Nanobody mutations at the surface of a Streptomyces nuclear transport factor 2 family protein

The nanobody covers a patch of helix, strand and loop on its target, a nuclear transport factor 2 family protein from Streptomyces. Aromatic and aliphatic side chains make much of this surface hydrophobic, while a loop offers backbone hydrogen bonds and several charged residues lie alongside. All structures and binding outcomes described here are computed predictions, not measurements.

Target sequence: MSTSAPHRPLTTAEVIDRFNQVFQQHDPSGLAALVADDCVMEGVSPAPDGSRVEGAEDCVRFWAELATDAANTFEIEDVLVAGELSVIRWRFVFGSGDKDYVRCVNVMRVENGLITEACGYAKTA

Starting nanobody: QLQLVESGGGLVQAGGSMRLSCAASRNLLGYYVGWHRQAPGKQRELVAKIFGDKTDYADSVKGRFTISRDNTKNTVYLQMNSLKVEDTAVYYCAALGAVIPLEYWGQGTQVTVSS

A model of the two together, with the target as the first chain:
Amino acid sequence: MSTSAPHRPLTTAEVIDRFNQVFQQHDPSGLAALVADDCVMEGVSPAPDGSRVEGAEDCVRFWAELATDAANTFEIEDVLVAGELSVIRWRFVFGSGDKDYVRCVNVMRVENGLITEACGYAKTA
Amino acid sequence: QLQLVESGGGLVQAGGSMRLSCAASRNLLGYYVGWHRQAPGKQRELVAKIFGDKTDYADSVKGRFTISRDNTKNTVYLQMNSLKVEDTAVYYCAALGAVIPLEYWGQGTQVTVSS
């Protein structure tokens, strides 16, 4: 019925905030609108370059499956935005113990309101 | 946590075929999945790996082994054809998270190729 799309592209900060909410809320319903057709995601593993996922359909599917799995707990530590780039420091929590987490970084590029690149890094397990 | 259970191993004559299965307790779509093997007295080695639609193989098995997956069953397969005595090993399934860098291993299934 009515469009909810903004007249202007979302800022990098706005895109990243919505991206993070997908994982924090386990709700991928807005994810596809944030991802560029030519998006590339590189995972943290394996060496040397991490697993590569190309294209909006595959990137959205990958992130949506990760977000909707209720066993995954995503805690944001900090977000730095500088122009088109964002550095997201976050934790994957895998248990209830005091140290049951892995600290991770996701470096993302946002161009014209859409995610075009994501590169993951993590402390070794 | 992710649990992996291998099945399908056993005794087979050289030149024969066998299919191994790795059943996961949950969706493997975010995981780099590999088959590894360890022969007696040898280091464990990667045999085949799959992520999304991309596959890769050790030189020693190219053309003979095929890795595949069925996401609806949370299962990864290793089809082994033209088996040789040197393929005798315990075969392990392992999954490494592409974004969440945790590594999970199955308990292994024995494959024995007789001459």

Residues are numbered sequentially along each chain, not by an antibody scheme. At the start, the nanobody's third binding loop, CDR3, lays Val99 through Leu102 across the hydrophobic surface. Phe51 in CDR2 meets target Phe62, and CDR1 reaches target Glu65 and Asp69. Each mutant is built on and compared with the baseline, the best design so far, which changes only when a mutant outperforms it.

1. L102I leaves predicted affinity about the same. In CDR3, Leu102 rests against target Phe92, Phe94 and Val102, and isoleucine keeps the last two. Moving the branch point of the side chain gives up one aromatic neighbour at no evident cost, and the starting design remains the baseline.

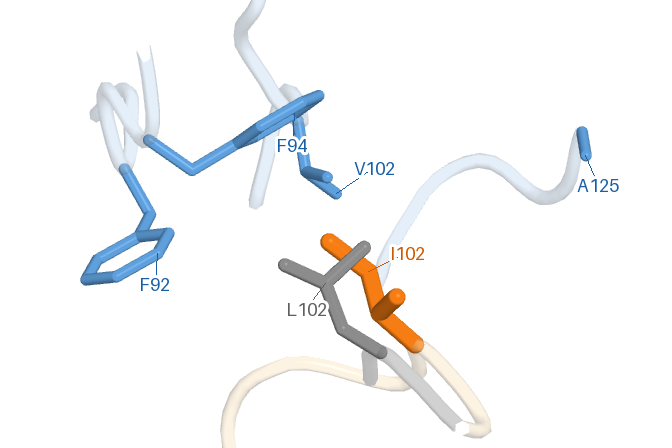
L102I is shown with the old side chain in gray, the new one in orange, and target Phe92, Phe94 and Val102 in blue. Throughout, dashed lines are the polar contacts of just the one model drawn; the description keeps to bonds found in a majority of the models.

2. L29T has little effect on predicted binding. Leu29 in CDR1 lies along target Arg61 and Glu65, whereas the shorter threonine reaches only Glu65. The salt bridge from nanobody Arg26 to target Asp69 also disappears, as does the hydrogen bond from nanobody Asn27 to Glu65. These polar links may be worth little because water competes for them.

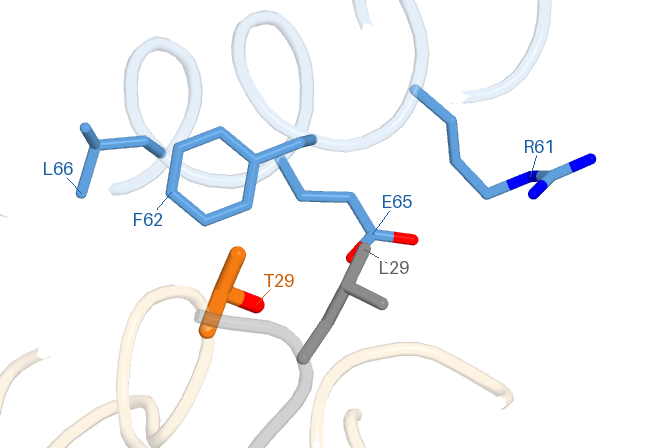
L29T is shown beside target Arg61, Phe62, Glu65 and Leu66.

3. L102R performs on a par with the baseline in silico. Arginine retains target Phe92 and Phe94 but loses target Val102, and nanobody Pro101 parts from target Val44. The hydrocarbon stem of arginine can probably stand in for leucine against the rings.

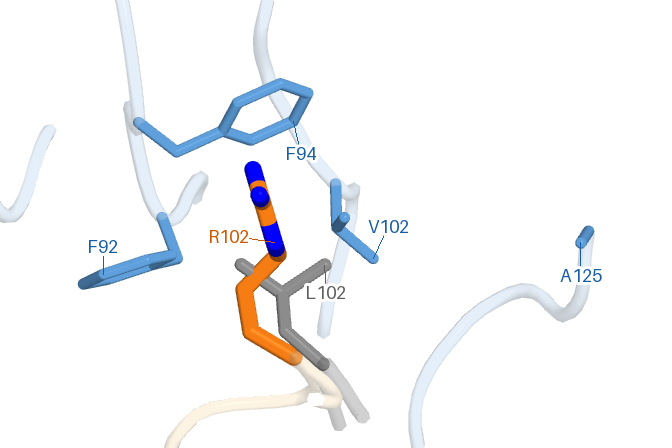
L102R appears with target Phe92, Phe94 and Val102.

4. L96P is predicted to weaken binding. Leu96 in CDR3 sits against Ser45 and Pro46 of the target loop, but the mutant cannot be placed reliably, so its contacts are unknown. Proline restricts the backbone and removes an amide hydrogen, which could distort the base of CDR3.

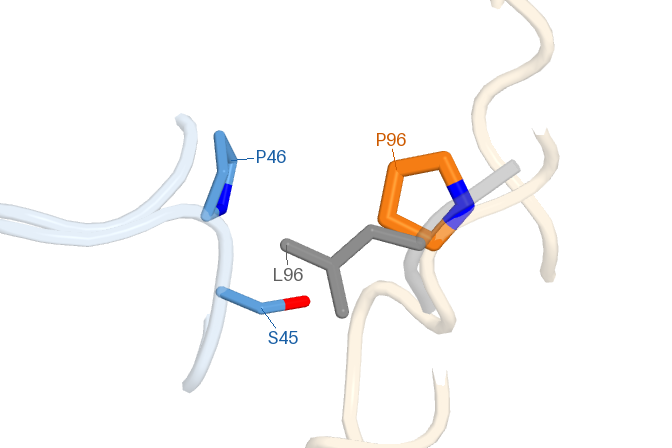
The L96P site is shown with target Ser45 and Pro46.

5. With L96Y, predicted affinity holds steady. Tyrosine only grazes target Ser45 and gives up Pro46, while nanobody Asn27 loses its hydrogen bond to target Glu65. The packing that leucine provides here therefore seems dispensable.

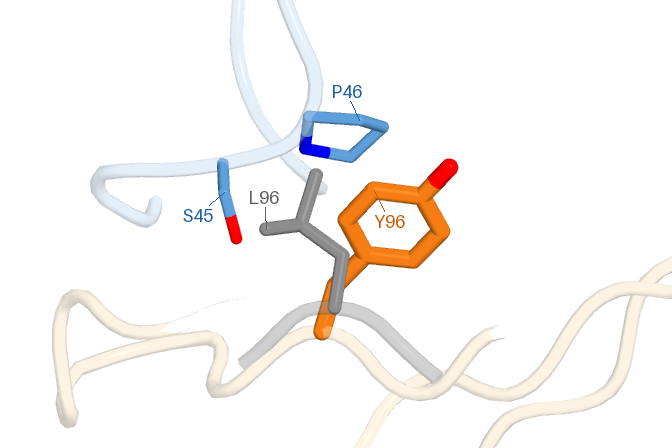
L96Y is drawn next to target Ser45 and Pro46.

6. L96E is predicted to leave the complex about as stable as before. Glutamate keeps leucine's contact with target Ser45 but not with Pro46. Burying a charge is usually costly, so this tolerance suggests that water can reach the side chain.

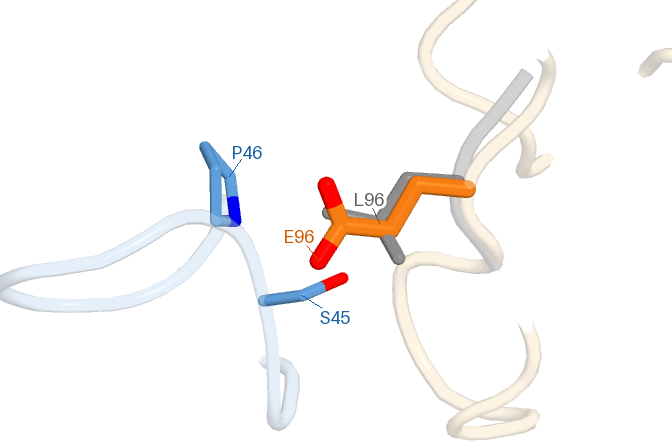
L96E appears alongside target Ser45 and Pro46.

7. A98S makes no appreciable difference in silico. Ala98 in CDR3 forms a backbone-to-backbone hydrogen bond with target Val44, and serine keeps it while adding one to Ser45. An extra bond need not add stability, since both partners must first give up bonds to water.

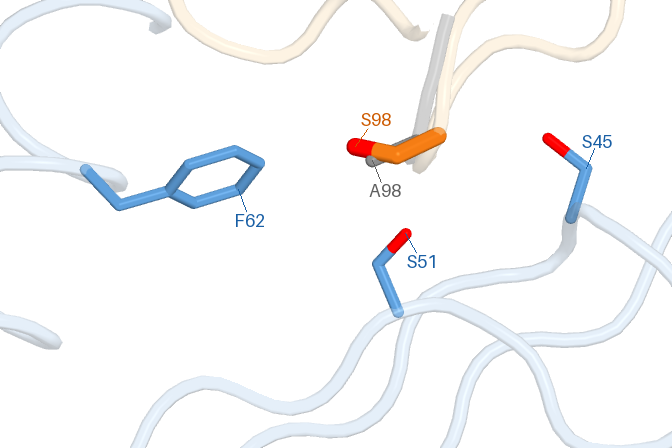
A98S is shown with target Ser45, Ser51 and Phe62.

8. L96M roughly matches the baseline in predicted affinity. Methionine holds on to target Pro46 and releases Ser45, and nanobody Pro101 no longer meets target Val44. A more flexible hydrophobic side chain apparently offers no advantage over leucine.

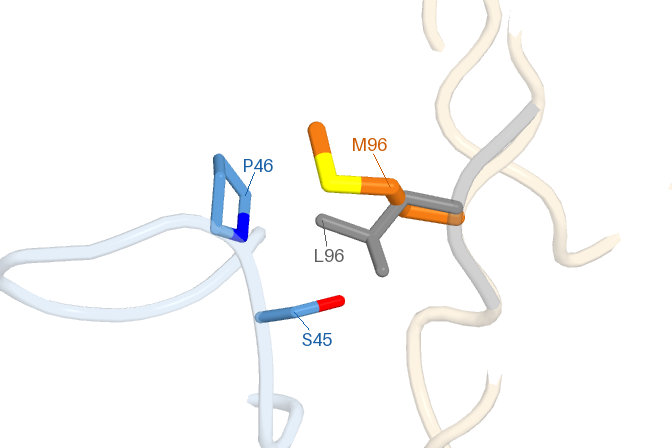
L96M is pictured with target Ser45 and Pro46.

9. V99S is predicted to destabilize the complex. Val99 in CDR3 nestles among target Met41, Phe62, Leu66 and Trp90. Modelling yields no trustworthy arrangement for the mutant, but a small polar serine would plausibly underfill this hydrophobic pocket and leave its hydroxyl without a good partner.

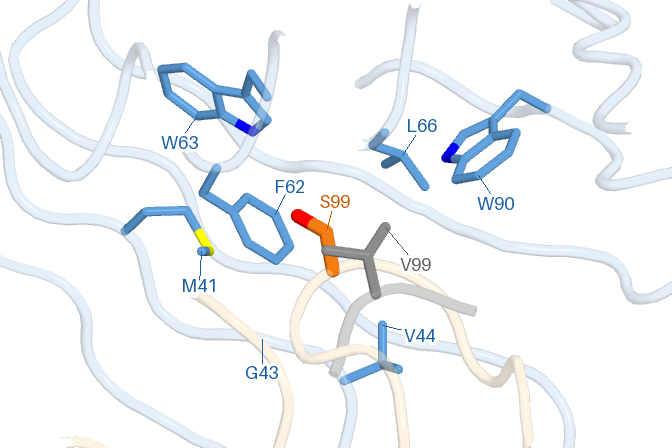
The V99S site is shown with target Met41, Phe62, Leu66 and Trp90.

10. L96H leaves predicted binding essentially unchanged. Histidine merely brushes target Ser45 and loses Pro46. Nanobody Asn27 and Pro101 also lose their links to target Glu65 and Val44, respectively. With such varied side chains accepted at position 96, the penalty for proline most likely comes from the backbone.

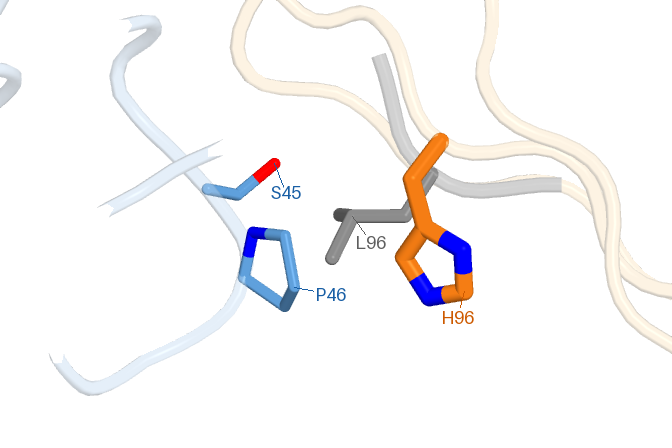
L96H is drawn beside target Ser45 and Pro46.

11. A98N is about neutral in silico. Asparagine preserves alanine's backbone bond to target Val44, adds a hydrogen bond to the backbone of Ser51 and touches Phe62. The cost of stripping water from its amide may cancel these gains. The baseline is still the starting design.

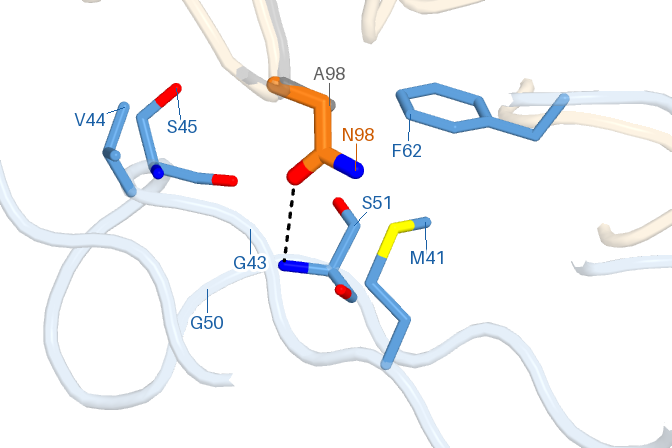
A98N appears among target Val44, Ser45, Ser51 and Phe62.

12. Y32V is predicted to strengthen binding. Tyr32 in CDR1 presses on target Pro46 and Ser51, which the smaller valine scarcely reaches, so the contacts alone do not explain the gain. Perhaps the ring crowds the target loop, or valine better supports the nanobody's own loops. Y32V joins the baseline.

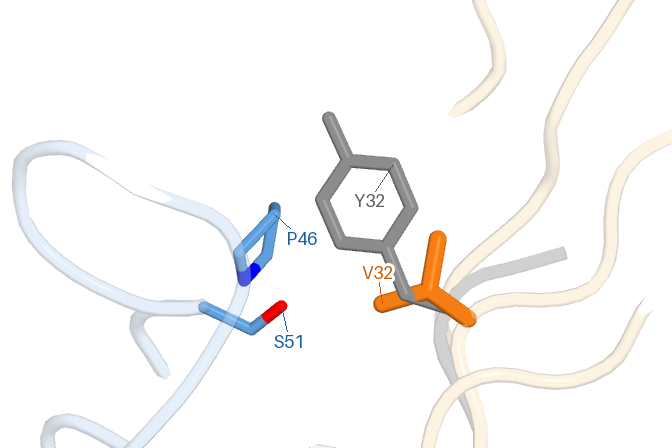
Y32V is shown with target Pro46 and Ser51.

13. With G52F, predicted affinity rises sharply. Gly52 in CDR2 has no consistent contact with the target, whereas phenylalanine lies against target Val53, Asp58 and Phe62. The ring probably covers unused hydrophobic surface next to nanobody Phe51, outweighing the loss of contact between nanobody Val99 and target Leu66. The baseline becomes Y32V/G52F.

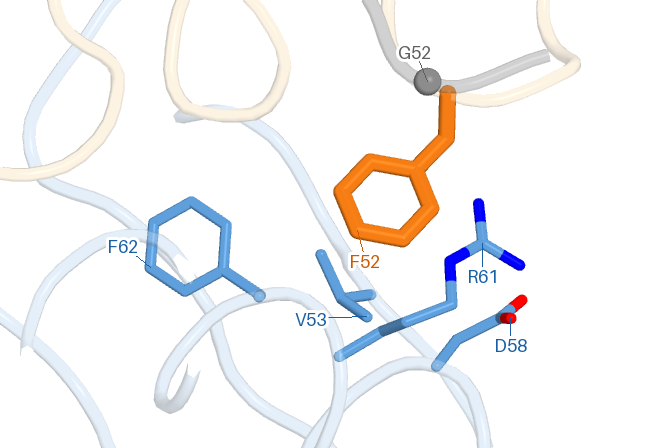
G52F is drawn with target Val53, Asp58, Arg61 and Phe62.

14. V99F underperforms the baseline by a wide margin in silico. Valine here touches target Met41, Phe62 and Trp90. Phenylalanine loses Met41, keeps the other two, and reaches Leu66 and Asn106. The ring may be too bulky to let CDR3 seat well. Taken with V99S, this suggests a pocket that selects for both size and hydrophobicity.

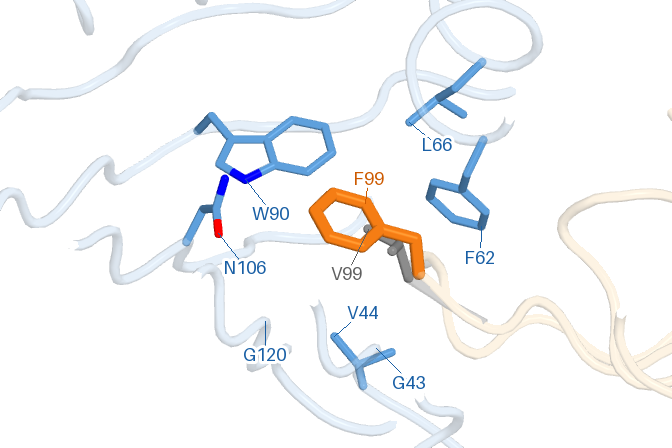
V99F appears among target Phe62, Leu66, Trp90 and Asn106.

15. K54W is predicted to weaken binding greatly. In the baseline, Lys54 of CDR2 makes a hydrogen bond to the backbone of target Arg52. Tryptophan finds no lasting partner, and a new contact between nanobody Arg26 and target Asp69 does not compensate. Lysine's slender, flexible chain probably reaches a site that the rigid indole cannot.

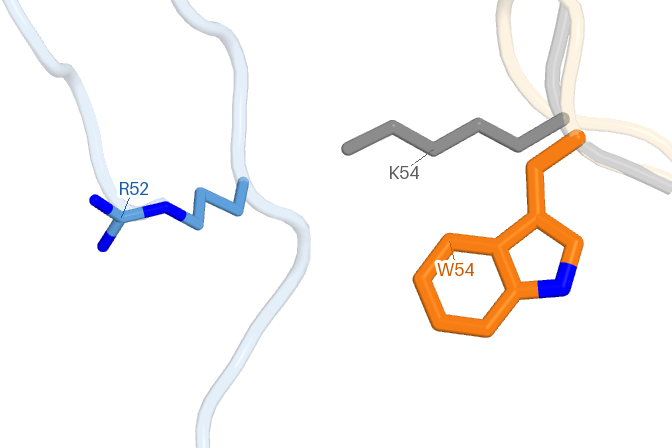
K54W is shown near target Arg52.

16. G30P is predicted to stabilize the complex. Gly30 in CDR1 only skims target Phe62, but proline settles against Phe62, Glu65 and Leu66 on the helix, and nanobody Arg26 gains packing against target Asp69. Proline adds nonpolar surface and may also hold the loop in a shape suited to binding. The baseline is now G30P/Y32V/G52F.

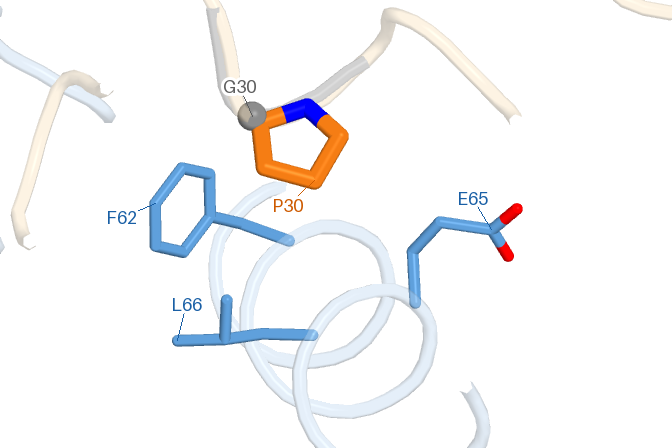
G30P is pictured with target Phe62, Glu65 and Leu66.

17. When A98N is made on this baseline, predicted affinity falls steeply. Ala98 now already touches target Phe62 and bonds to the backbones of both Val44 and Ser45, and asparagine forfeits the Ser45 bond. Further along CDR3, Val99 trades target Met41 for Leu66, Ile100 loses target Trp90, and Leu102 loses target Val102. The same mutation is neutral in mutant 11, so the intervening changes may have left less room for it. Alanine stays.

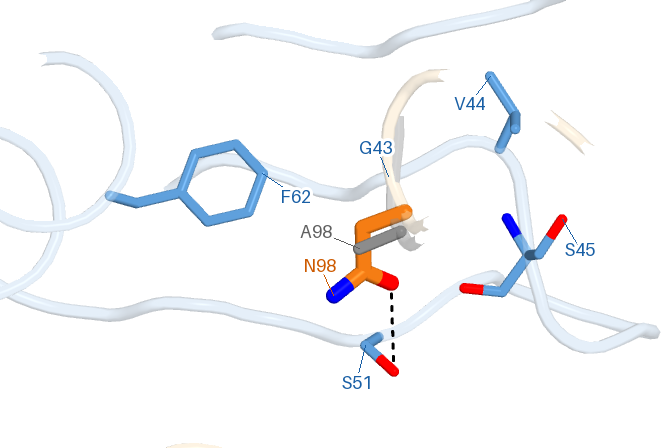
A98N is drawn with target Val44, Ser45, Ser51 and Phe62.

The best design overall is G30P/Y32V/G52F, which has a confidently modelled interface and is predicted to bind far more strongly than the start.

Final sequence: QLQLVESGGGLVQAGGSMRLSCAASRNLLPYVVGWHRQAPGKQRELVAKIFFDKTDYADSVKGRFTISRDNTKNTVYLQMNSLKVEDTAVYYCAALGAVIPLEYWGQGTQVTVSS

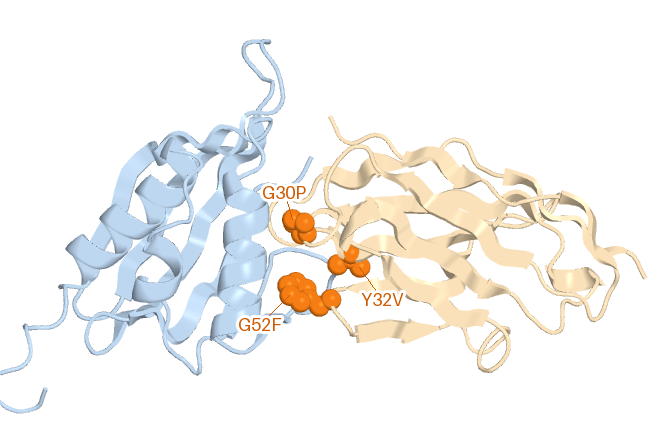
The final complex is shown with the target in pale blue, the nanobody in pale orange, and the side chains that differ from the start as orange spheres.

The predictions favor a binder that surrounds target Phe62 with nonpolar side chains from all three loops. In CDR1, this means proline at position 30 against the helix, along with a compact valine in place of tyrosine at 32. In CDR2, it means aromatic rings at 51 and 52 over target Val53 and Phe62, with lysine at 54 reaching the backbone of target Arg52.

In CDR3, the models favor a small alanine at 98, whose backbone pairs with target Val44 and Ser45, and a valine-sized hydrophobic residue at 99, facing target Met41, Phe62 and Trp90. Nanobody Ile100, Pro101 and Leu102 extend the nonpolar contact across the target's strands. Binder positions 29, 96 and 102 show some latitude in the starting design, though no replacement tried there brings a predicted gain.

The predictions argue against proline at binder position 96, serine or phenylalanine at 99, tryptophan at 54, and asparagine at 98 once the CDR1 and CDR2 mutations are in place. Fit appears to matter more on this surface than added contacts, and a mutation tolerated on one baseline needs checking again on the next.